# A nanobody against an HPF/RaiA family protein

A phenylalanine juts from a helix at the heart of this site, with a glycine beside it and charged residues on either side. The target is an HPF/RaiA family ribosome-associated protein from a Planctomycetota bacterium, and the binder is a 116-residue nanobody. All structures here are models, and all binding outcomes are predictions drawn from them, not measurements.

Target sequence: MQENTMDIRIITRHLERTQELVDLATRRAGFAFARFDALVRGLEIRLDDTNGPRGGQGIACLARVHLANGGSMLVEASASSPEEGIARSISRLSGRVRRLATRRHEH

Starting binder: QVQLVESGGGLVQPGGRLRLSCAASGFTSSNVLMQWYRQSPGTERELVAAISLKYGDTDYGDSVKGRFTISRDNAKTTVYLEMNSLKPEDTATYYCSAFINFRNYWGRGTQVTVSS

Here is the predicted structure of the unmutated complex.
């Protein structure tokens, strides 16, 4: 029997995984998903600094929310900072989860 | 053991104001999202407001934005909901919630009735 708990995972490549980034992601996930705790089961955020020493806009952010029904939703974003990538990705996922919640009530 | 106790509900005229309090105890983490929800009979529970205890940032439901203000007093581990310009459609049971380690904990609720 699978345990129904919500997990968050934050994974970084080619950039420092600071407590400030973890706290930011945790805080934003709370605002986005706490109200939907019956619909979501987990969130994974992957950040990669693809431009590194060369500079530029090269933070890639991949975020996936796992749903109670076994499905998932995935978004990708490019950003100039890890903070922006986290914020943008969670905002997009939140919108999708909100729309899912609304459609279930209409039917 | 997490405990949440709401107070401050009551009967008020349209256009009036109330202040709800939620006294929280039984946790040591400051990385907690405190929330107010409300529910009327026959409806689903609706998010009213939320505040991060650690960072103080807030969010509001669209129907209360501009009229309600959530605030915190971390010394007392208490959050408040200041409700202004109250309308009959604000009538509901108001629940305090703490979101800690991806779990919601709930208070028993306090009734707010807005009627002439």
């Amino acid at each position: 029997m699978q345990e129904n708990t919500m997990d968050i995972r934050i994974i970084t490549r080619h950039l420092e995984r600071t407590q400030e980034l973890v706290d930011l992601a945790t805080r934003r996930a709370g605002f986005a998903f706490a109200r939907f705790d019956a619909l979501v089961r987990g969130l994974e955020i992957r950040l990669d600094d693809t431009n590194g020493p060369r500079g530029g806009q090269g933070i890639a952010c991949l975020a996936r929310v796992h749903l109670a029904n076994g499905g998932s939703m995935l978004v990708e974003a490019s950003a100039s900072s890890p903070e922006e990538g986290i914020a943008r990705s969670i905002s997009r996922l939140s919108g999708r989860v909100r729309r899912l919640a609304t459609r279930r009530h209409e039917h | 053991q997490v405990q949440l106790v709401e107070s401050g509900g009551g009967l008020v005229q349209p256009g009036g104001r109330l202040r709800l309090s939620c006294a929280a105890s039984g946790f040591t983490s400051s990385n907690v999202l405190m929330q107010w929800y409300r529910q009327s009979p026959g409806t689903e529970r609706e998010l009213v407001a939320a505040i991060s205890l650690k960072y103080g940032d807030t969010d509001y439901g669209d129907s209360v934005k501009g009229r309600f203000t959530i605030s915190r007093d971390n010394a007392k581990t208490t959050v408040y909901l200041e409700m202004n310009s109250l309308k009959p459609e604000d009538t509901a049971t108001y629940y305090c919630s703490a979101f800690i380690n991806f779990r919601n904990y709930w208070g028993r609720g306090t009734q707010v009735t807005v009627s002439s």

Numbering runs sequentially along each chain, without an antibody scheme. Each step mutates the parent sequence, meaning the best design so far, and is compared with it.

At the start, the binder's Leu33 and several CDR2 residues surround target Phe31. CDR2 also pairs with target Asp23 and Arg27, while CDR3 reaches target Gly30, Ala34, Asp37 and Met6.

## CDR2 and CDR3 along the helix

Adding K54R+F99Y to the binder is expected to make binding tighter. In CDR2, Arg54 keeps the salt bridge that lysine makes with target Asp23. In CDR3, Tyr99 lies against target Gly30 and Ala34, as phenylalanine does. With the same partners before and after, the contacts do not explain the gain. Both mutations enter the parent sequence.

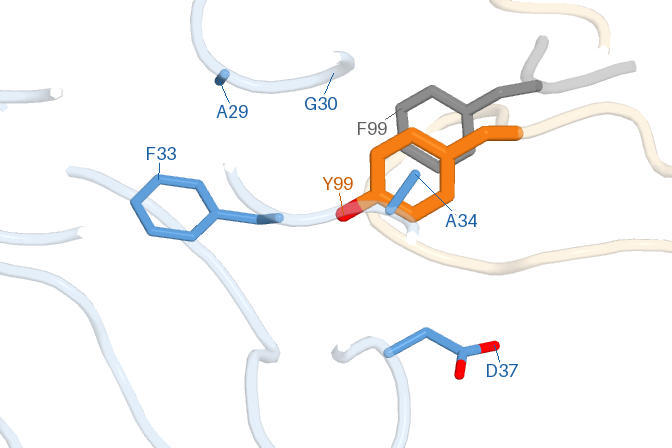
F99Y near target Gly30 and Ala34, with the old side chain in gray, the new one in orange and target residues in blue. Only one of the repeated predictions is pictured each time, with dashes for its possible hydrogen bonds; a bond that most other predictions lack is treated as absent in the text.

The predicted effect of S52Y+N104Y is that binding gets much weaker. In the parent, CDR2's Ser52 touches target Arg27 and Phe31, and CDR3's Asn104 hydrogen-bonds to target Asp37 and the Ala34 backbone. The variant has no reliable modeled pose. Two added rings may be hard to accommodate in this arrangement, but neither can be singled out.

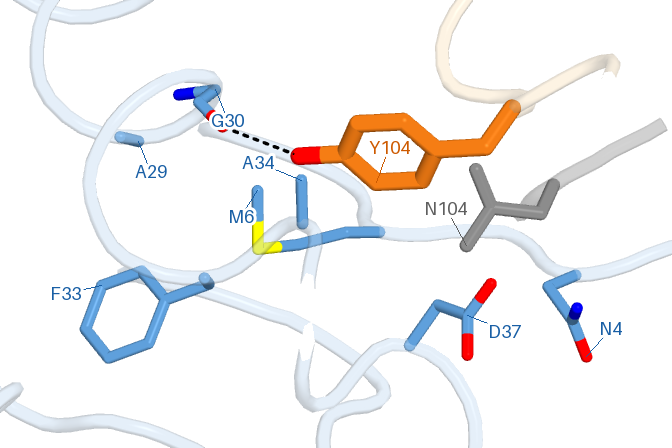
N104Y with target Asn4, Met6, Ala34 and Asp37.

With D59L+Y99I, affinity for the target is expected to fall sharply. The parent's Asp59, in CDR2, rests on target Phe31, and its Tyr99 covers target Gly30 and Ala34. The variant cannot be placed with confidence. Glycine leaves a flat patch on a helix, which a ring plausibly covers better than branched isoleucine.

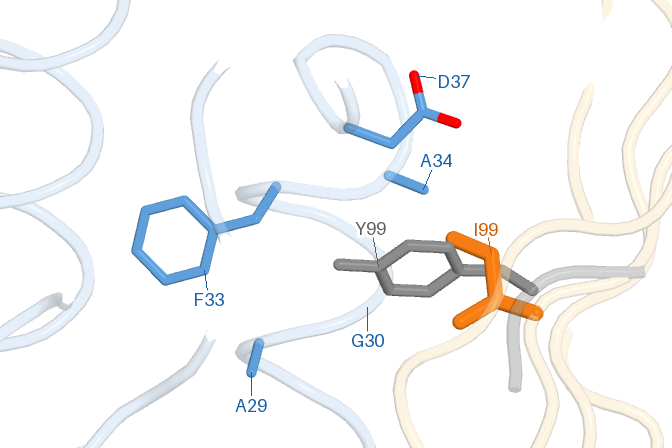
Y99I, laid onto the parent's pose, near target Gly30 and Ala34.

## The helix face and the N-terminal strand

Variant Q35Y+N104Y has higher predicted affinity than the parent, and its pose shifts. Gln35 in CDR1 only grazes the target, whereas Tyr35 hydrogen-bonds to the backbone of target Gly30 and packs against Ala34. Tyr104 gives up asparagine's hydrogen bonds, lies along target Asn4, Thr5 and Met6, and pairs backbone to backbone with Asn4.

In the new pose, binder Tyr99 leaves target Ala34 and hydrogen-bonds to the Met6 backbone, while binder Phe102 pairs its main chain with Met6. Gripping strand and helix together may explain the gain. Since N104Y also appears in a variant predicted to be much weaker, its effect seems to depend on its neighbors. Both mutations are carried forward.

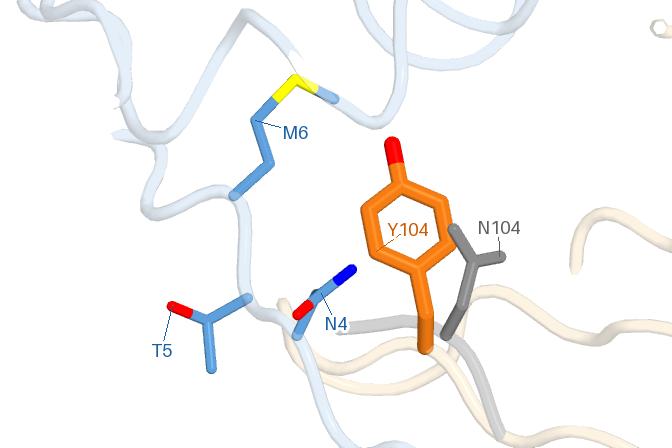
N104Y beside target Asn4, Thr5 and Met6, with the old binder laid onto the new pose.

According to the prediction, L33D+Y35I makes the binder far worse at holding the target, and no dependable pose emerges. The parent's Leu33, in CDR1, packs against target Arg27, Gly30 and Phe31. Aspartate would put a charge against this largely nonpolar patch, and isoleucine lacks the hydroxyl that Tyr35 can offer the target's Gly30 backbone. Either could be costly.

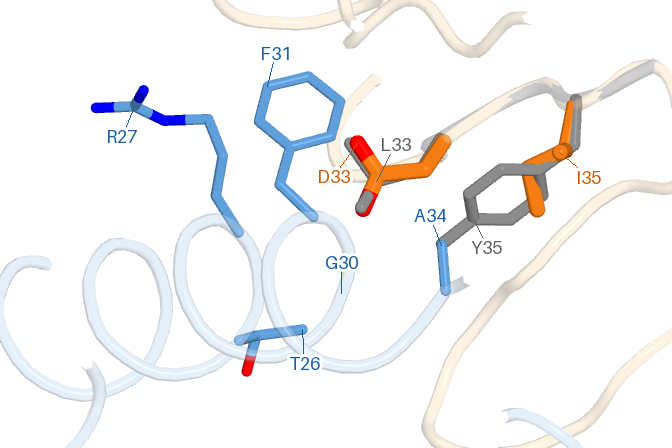
L33D+Y35I, laid onto the parent's pose, with target Arg27, Gly30, Phe31 and Ala34.

For Y99T+R103T, predicted affinity is far below the parent's. Tyr99 bridges target Met6 on the strand and Thr26 and Gly30 on the helix, but threonine makes no lasting contact, probably because it is too short. Further along CDR3, Thr103 hardly reaches target Thr5, where arginine packs. Binder Tyr35 also loses its hydrogen bond.

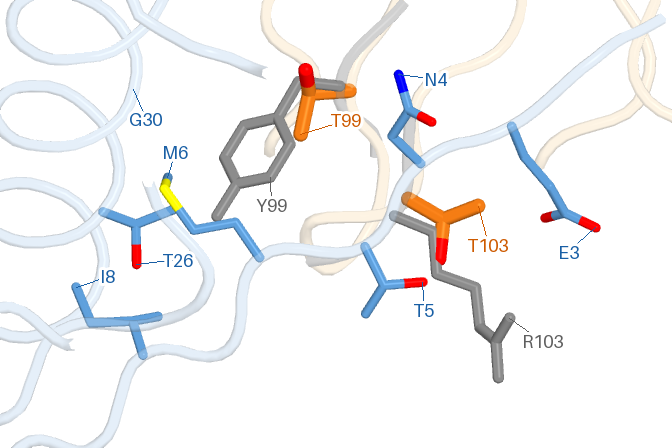
Y99T+R103T with target Thr5, Met6, Thr26 and Gly30.

Adding Y99D+F102Y is expected to make binding much weaker. The parent's Phe102 lies against target Asp7 and Ile8 while pairing with the Met6 backbone. The variant's pose is too uncertain to read. Tyrosine at 102 adds only a hydroxyl, so the likelier cause is a short, charged aspartate replacing the ring between strand and helix.

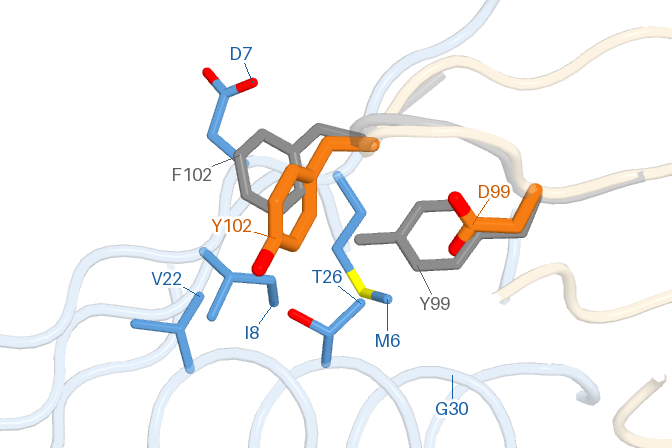
F102Y+Y99D, laid onto the parent's pose, with target Met6, Asp7, Ile8, Thr26 and Gly30.

## Around target Asp23, Arg27 and Gly30

The predicted effect of N31P+Y55K is much weaker binding. Asn31 in CDR1 hydrogen-bonds to target Asp23, whereas proline has no donor and makes no steady contact. In CDR2, Lys55 still lies against target Arg27 as tyrosine does, but sets one positive charge beside another. Both changes may contribute, and some CDR3 packing is lost too.

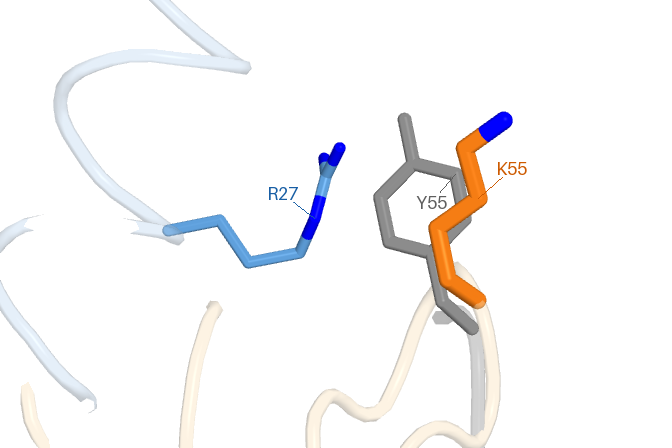
Y55K beside target Arg27.

With Y35I+D57S, affinity is predicted to drop steeply. Asp57 in CDR2 forms a salt bridge with target Arg27 and touches Phe31. Serine cannot supply that charge, nor can isoleucine reproduce Tyr35's hydrogen bond to target Gly30. No trustworthy pose results, so these explanations rest on the parent's contacts alone.

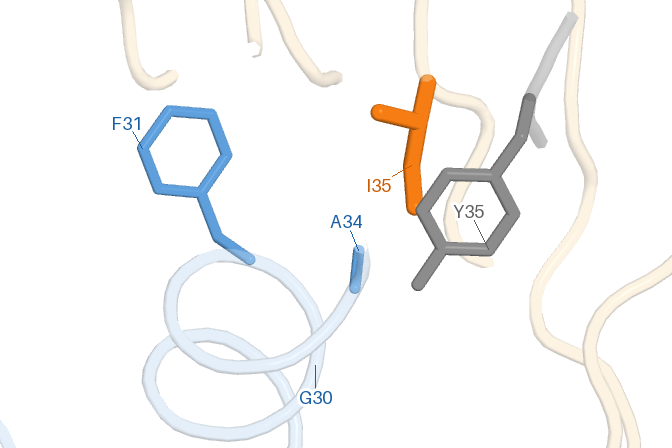
Y35I with target Gly30, Phe31 and Ala34.

## Between strand and helix

Variant L33V+Y99I has much lower predicted affinity than the parent. The shorter Val33 keeps target Arg27 and Phe31 but loses Gly30. Ile99 still touches target Thr26 and Gly30 but no longer reaches Met6. Binder Phe102 and Tyr104 lose their backbone pairing with the strand, which suggests that Tyr99 helps hold CDR3 in register.

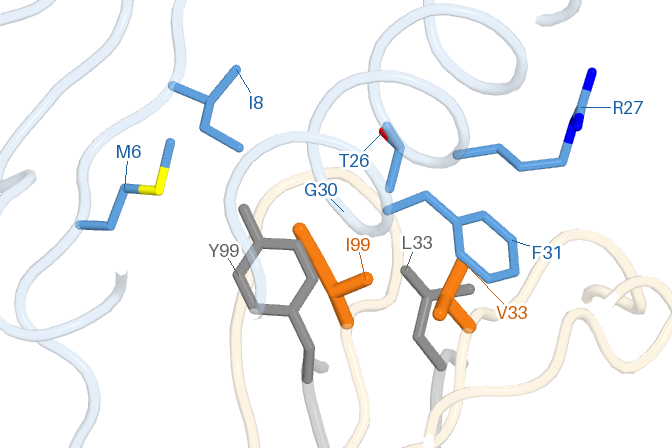
Y99I+L33V with target Met6, Thr26, Arg27, Gly30 and Phe31.

According to the prediction, D59E+Y99L leaves the binder far worse at holding the target. Glu59 preserves aspartate's salt bridge with target Arg35 and adds contact with Phe31. Leu99 packs against target Ile8 and Thr26 but loses the hydrogen bond to Met6, and CDR3's backbone pairing again disappears. New salt bridges elsewhere apparently do not compensate.

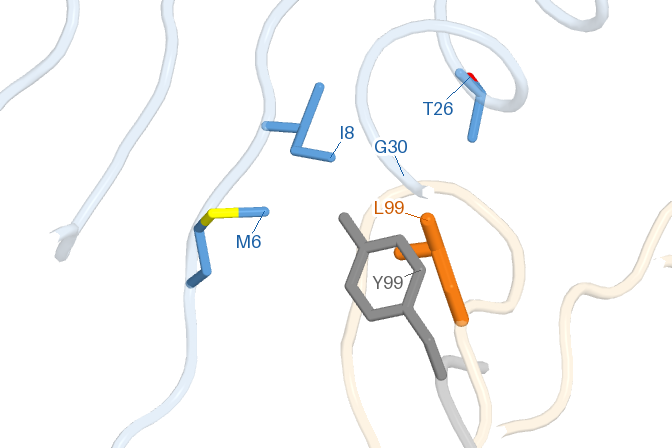
Y99L with target Met6, Ile8, Thr26 and Gly30.

For Y99S+F102L, expected affinity is much lower, and the modeled complex is unreliable. These mutations remove the rings that meet target Met6, Thr26 and Gly30 from position 99 and target Asp7 and Ile8 from 102. Serine has a hydroxyl, but presumably lacks the reach to put it where tyrosine does. Leucine's share of the loss is unknown.

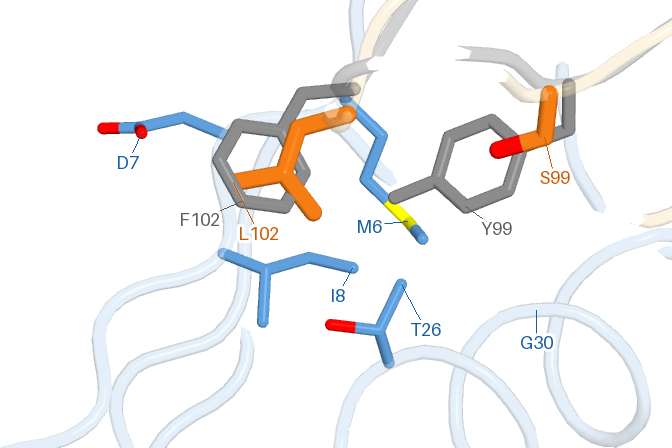
F102L+Y99S with target Met6, Asp7, Ile8, Thr26 and Gly30.

## CDR2 over target Arg27 and Phe31

Adding S52M+D57L is expected to weaken binding considerably. Ser52 touches only target Phe31 in this pose, and methionine extends to Arg27 as well. Leu57 stays against Phe31 but gives up the salt bridge with Arg27, and binder Leu33 also loses contact with that arginine. The added nonpolar surface seems a poor exchange for the charge pair.

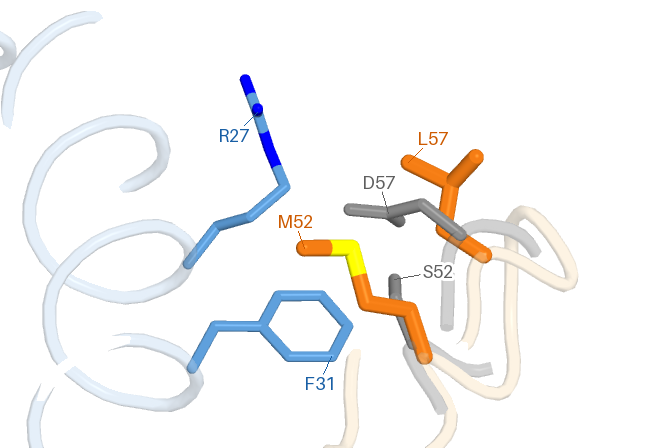
S52M+D57L with target Arg27 and Phe31.

The predicted effect of S52Y+Y55F is stronger binding. Tyr52 spans target Arg27 and Phe31, while Phe55 keeps the Arg27 contact without a hydroxyl. Aromatic rings suit both a phenylalanine and the flat end of an arginine, and here the binder's Asp57 salt bridge survives. S52Y fares badly earlier, with a different parent and partner mutation, so context seems to matter. Both mutations join the parent sequence.

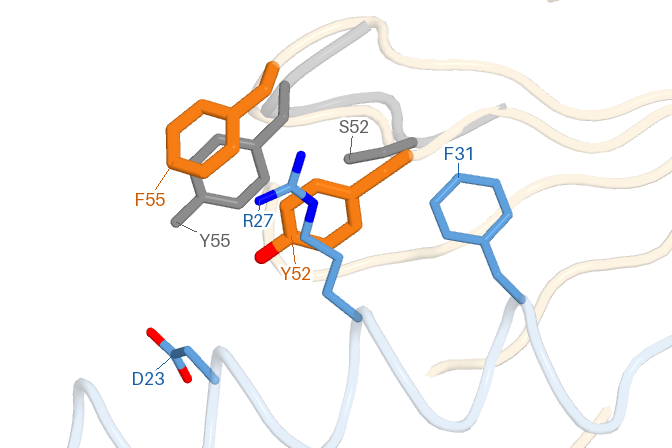
S52Y+Y55F with target Asp23, Arg27 and Phe31.

## The strand edge and the neighboring helix

With D57I+F102W, affinity is expected to decrease. Trp102 retains phenylalanine's strand contacts and adds a hydrogen bond to target Thr26. Ile57 packs against target Arg27 and Phe31 but cannot form a salt bridge, and binder Phe55 loses touch with Arg27. As with the other replacements of Asp57, the missing charge is a plausible cause.

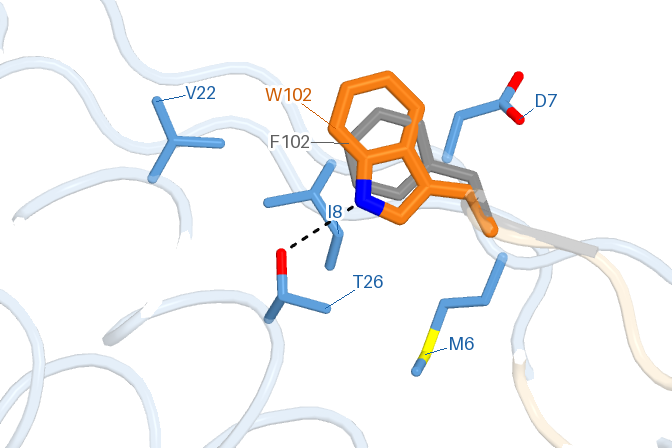
F102W with target Met6, Asp7, Ile8, Val22 and Thr26.

Variant Y35I+F102I has lower predicted affinity than the parent. Ile35 loses the hydrogen bond to target Gly30 and only brushes Ala34. Ile102 keeps the backbone pairing, though its packing moves from target Asp7 and Ile8 to Met6 and Asp7. Binder Asn31 also lets go of target Asp23 and Thr26, so a looser modeled hold on the helix may explain the decline.

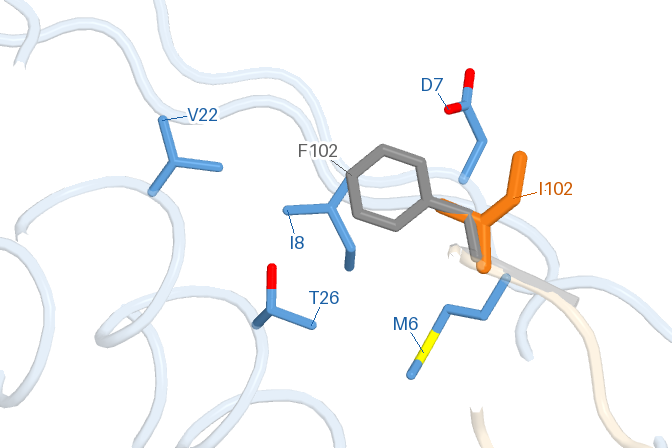
F102I with target Met6, Asp7 and Ile8.

According to the prediction, N31Y+Y99M makes the binder much worse at holding the target. Tyr31 packs against target Gln19 and Asp23 but loses asparagine's hydrogen bond to Asp23. Met99 touches target Ile8, Thr26 and Gly30 without bonding to Met6. CDR3's backbone pairing is lost, as with isoleucine and leucine at 99, suggesting that nonpolar bulk there is not enough.

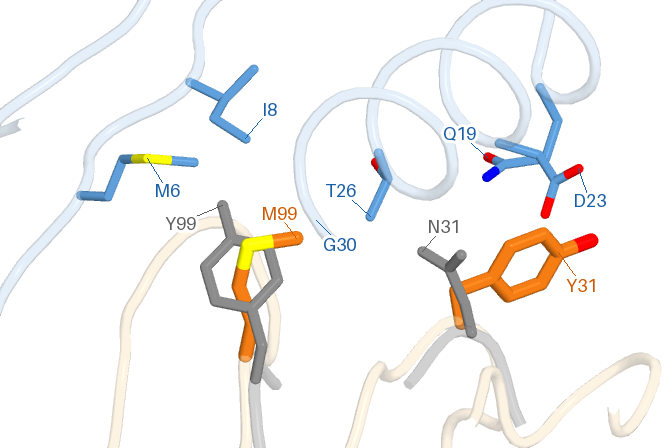
Y99M+N31Y with target Met6, Ile8, Gln19, Asp23, Thr26 and Gly30.

For F55W+F102M, predicted affinity is about the same as the parent's. Trp55 rests on target Arg27 as phenylalanine does. Met102 keeps the packing against target Asp7 and Ile8 and the main-chain bond to Met6, which needs no particular side chain. Both positions appear to allow some variety, and the parent sequence stays unchanged.

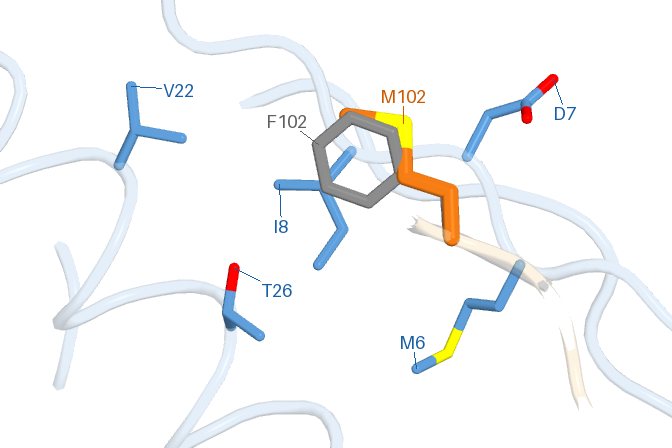
F102M with target Met6, Asp7 and Ile8.

## The complete interface

The best design carries Q35Y+S52Y+K54R+Y55F+F99Y+N104Y. It is predicted to bind far better than the starting nanobody, with a confidently modeled interface.

Final binder: QVQLVESGGGLVQPGGRLRLSCAASGFTSSNVLMYWYRQSPGTERELVAAIYLRFGDTDYGDSVKGRFTISRDNAKTTVYLEMNSLKPEDTATYYCSAYINFRYYWGRGTQVTVSS

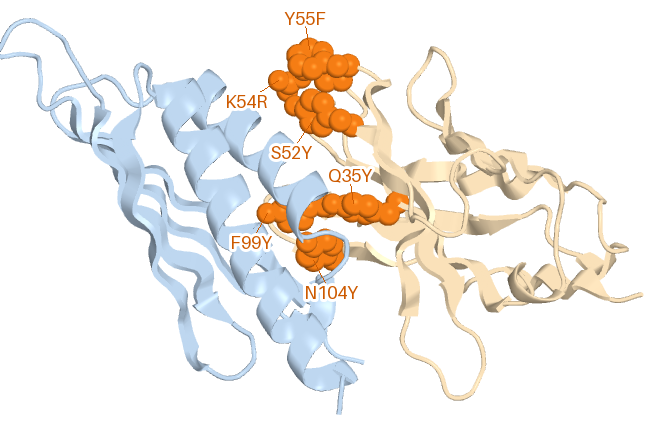
The whole final complex, with the target in pale blue, the binder in pale orange and side chains that differ from the start as orange spheres.

The predictions favor a binder that holds the target's helix and N-terminal strand together. Tyrosine at binder position 99 links them, packing between the two and hydrogen-bonding to the target's Met6 backbone. Binder residues 102 and 104 pair with the strand's main chain, with tyrosine favored at 104 in this pose and room for phenylalanine or methionine at 102.

On the helix, the models favor binder Tyr35 bonding to the target's Gly30 backbone, Leu33 covering Gly30 and Phe31, and aromatic residues at 52 and 55 against Arg27. Polar partners complete the fit: binder Asp57 for target Arg27, binder Asn31 and Arg54 for target Asp23, and binder Asp59 for target Arg35.

The predictions argue against nonaromatic residues at binder position 99, isoleucine at 35 and loss of the negative charge at 57. They give more tentative warnings against shortening or charging 33, replacing Asn31 and putting lysine at 55. Every mutation is tested in a pair, so these preferences are inferences about individual positions, firmest where the pattern repeats.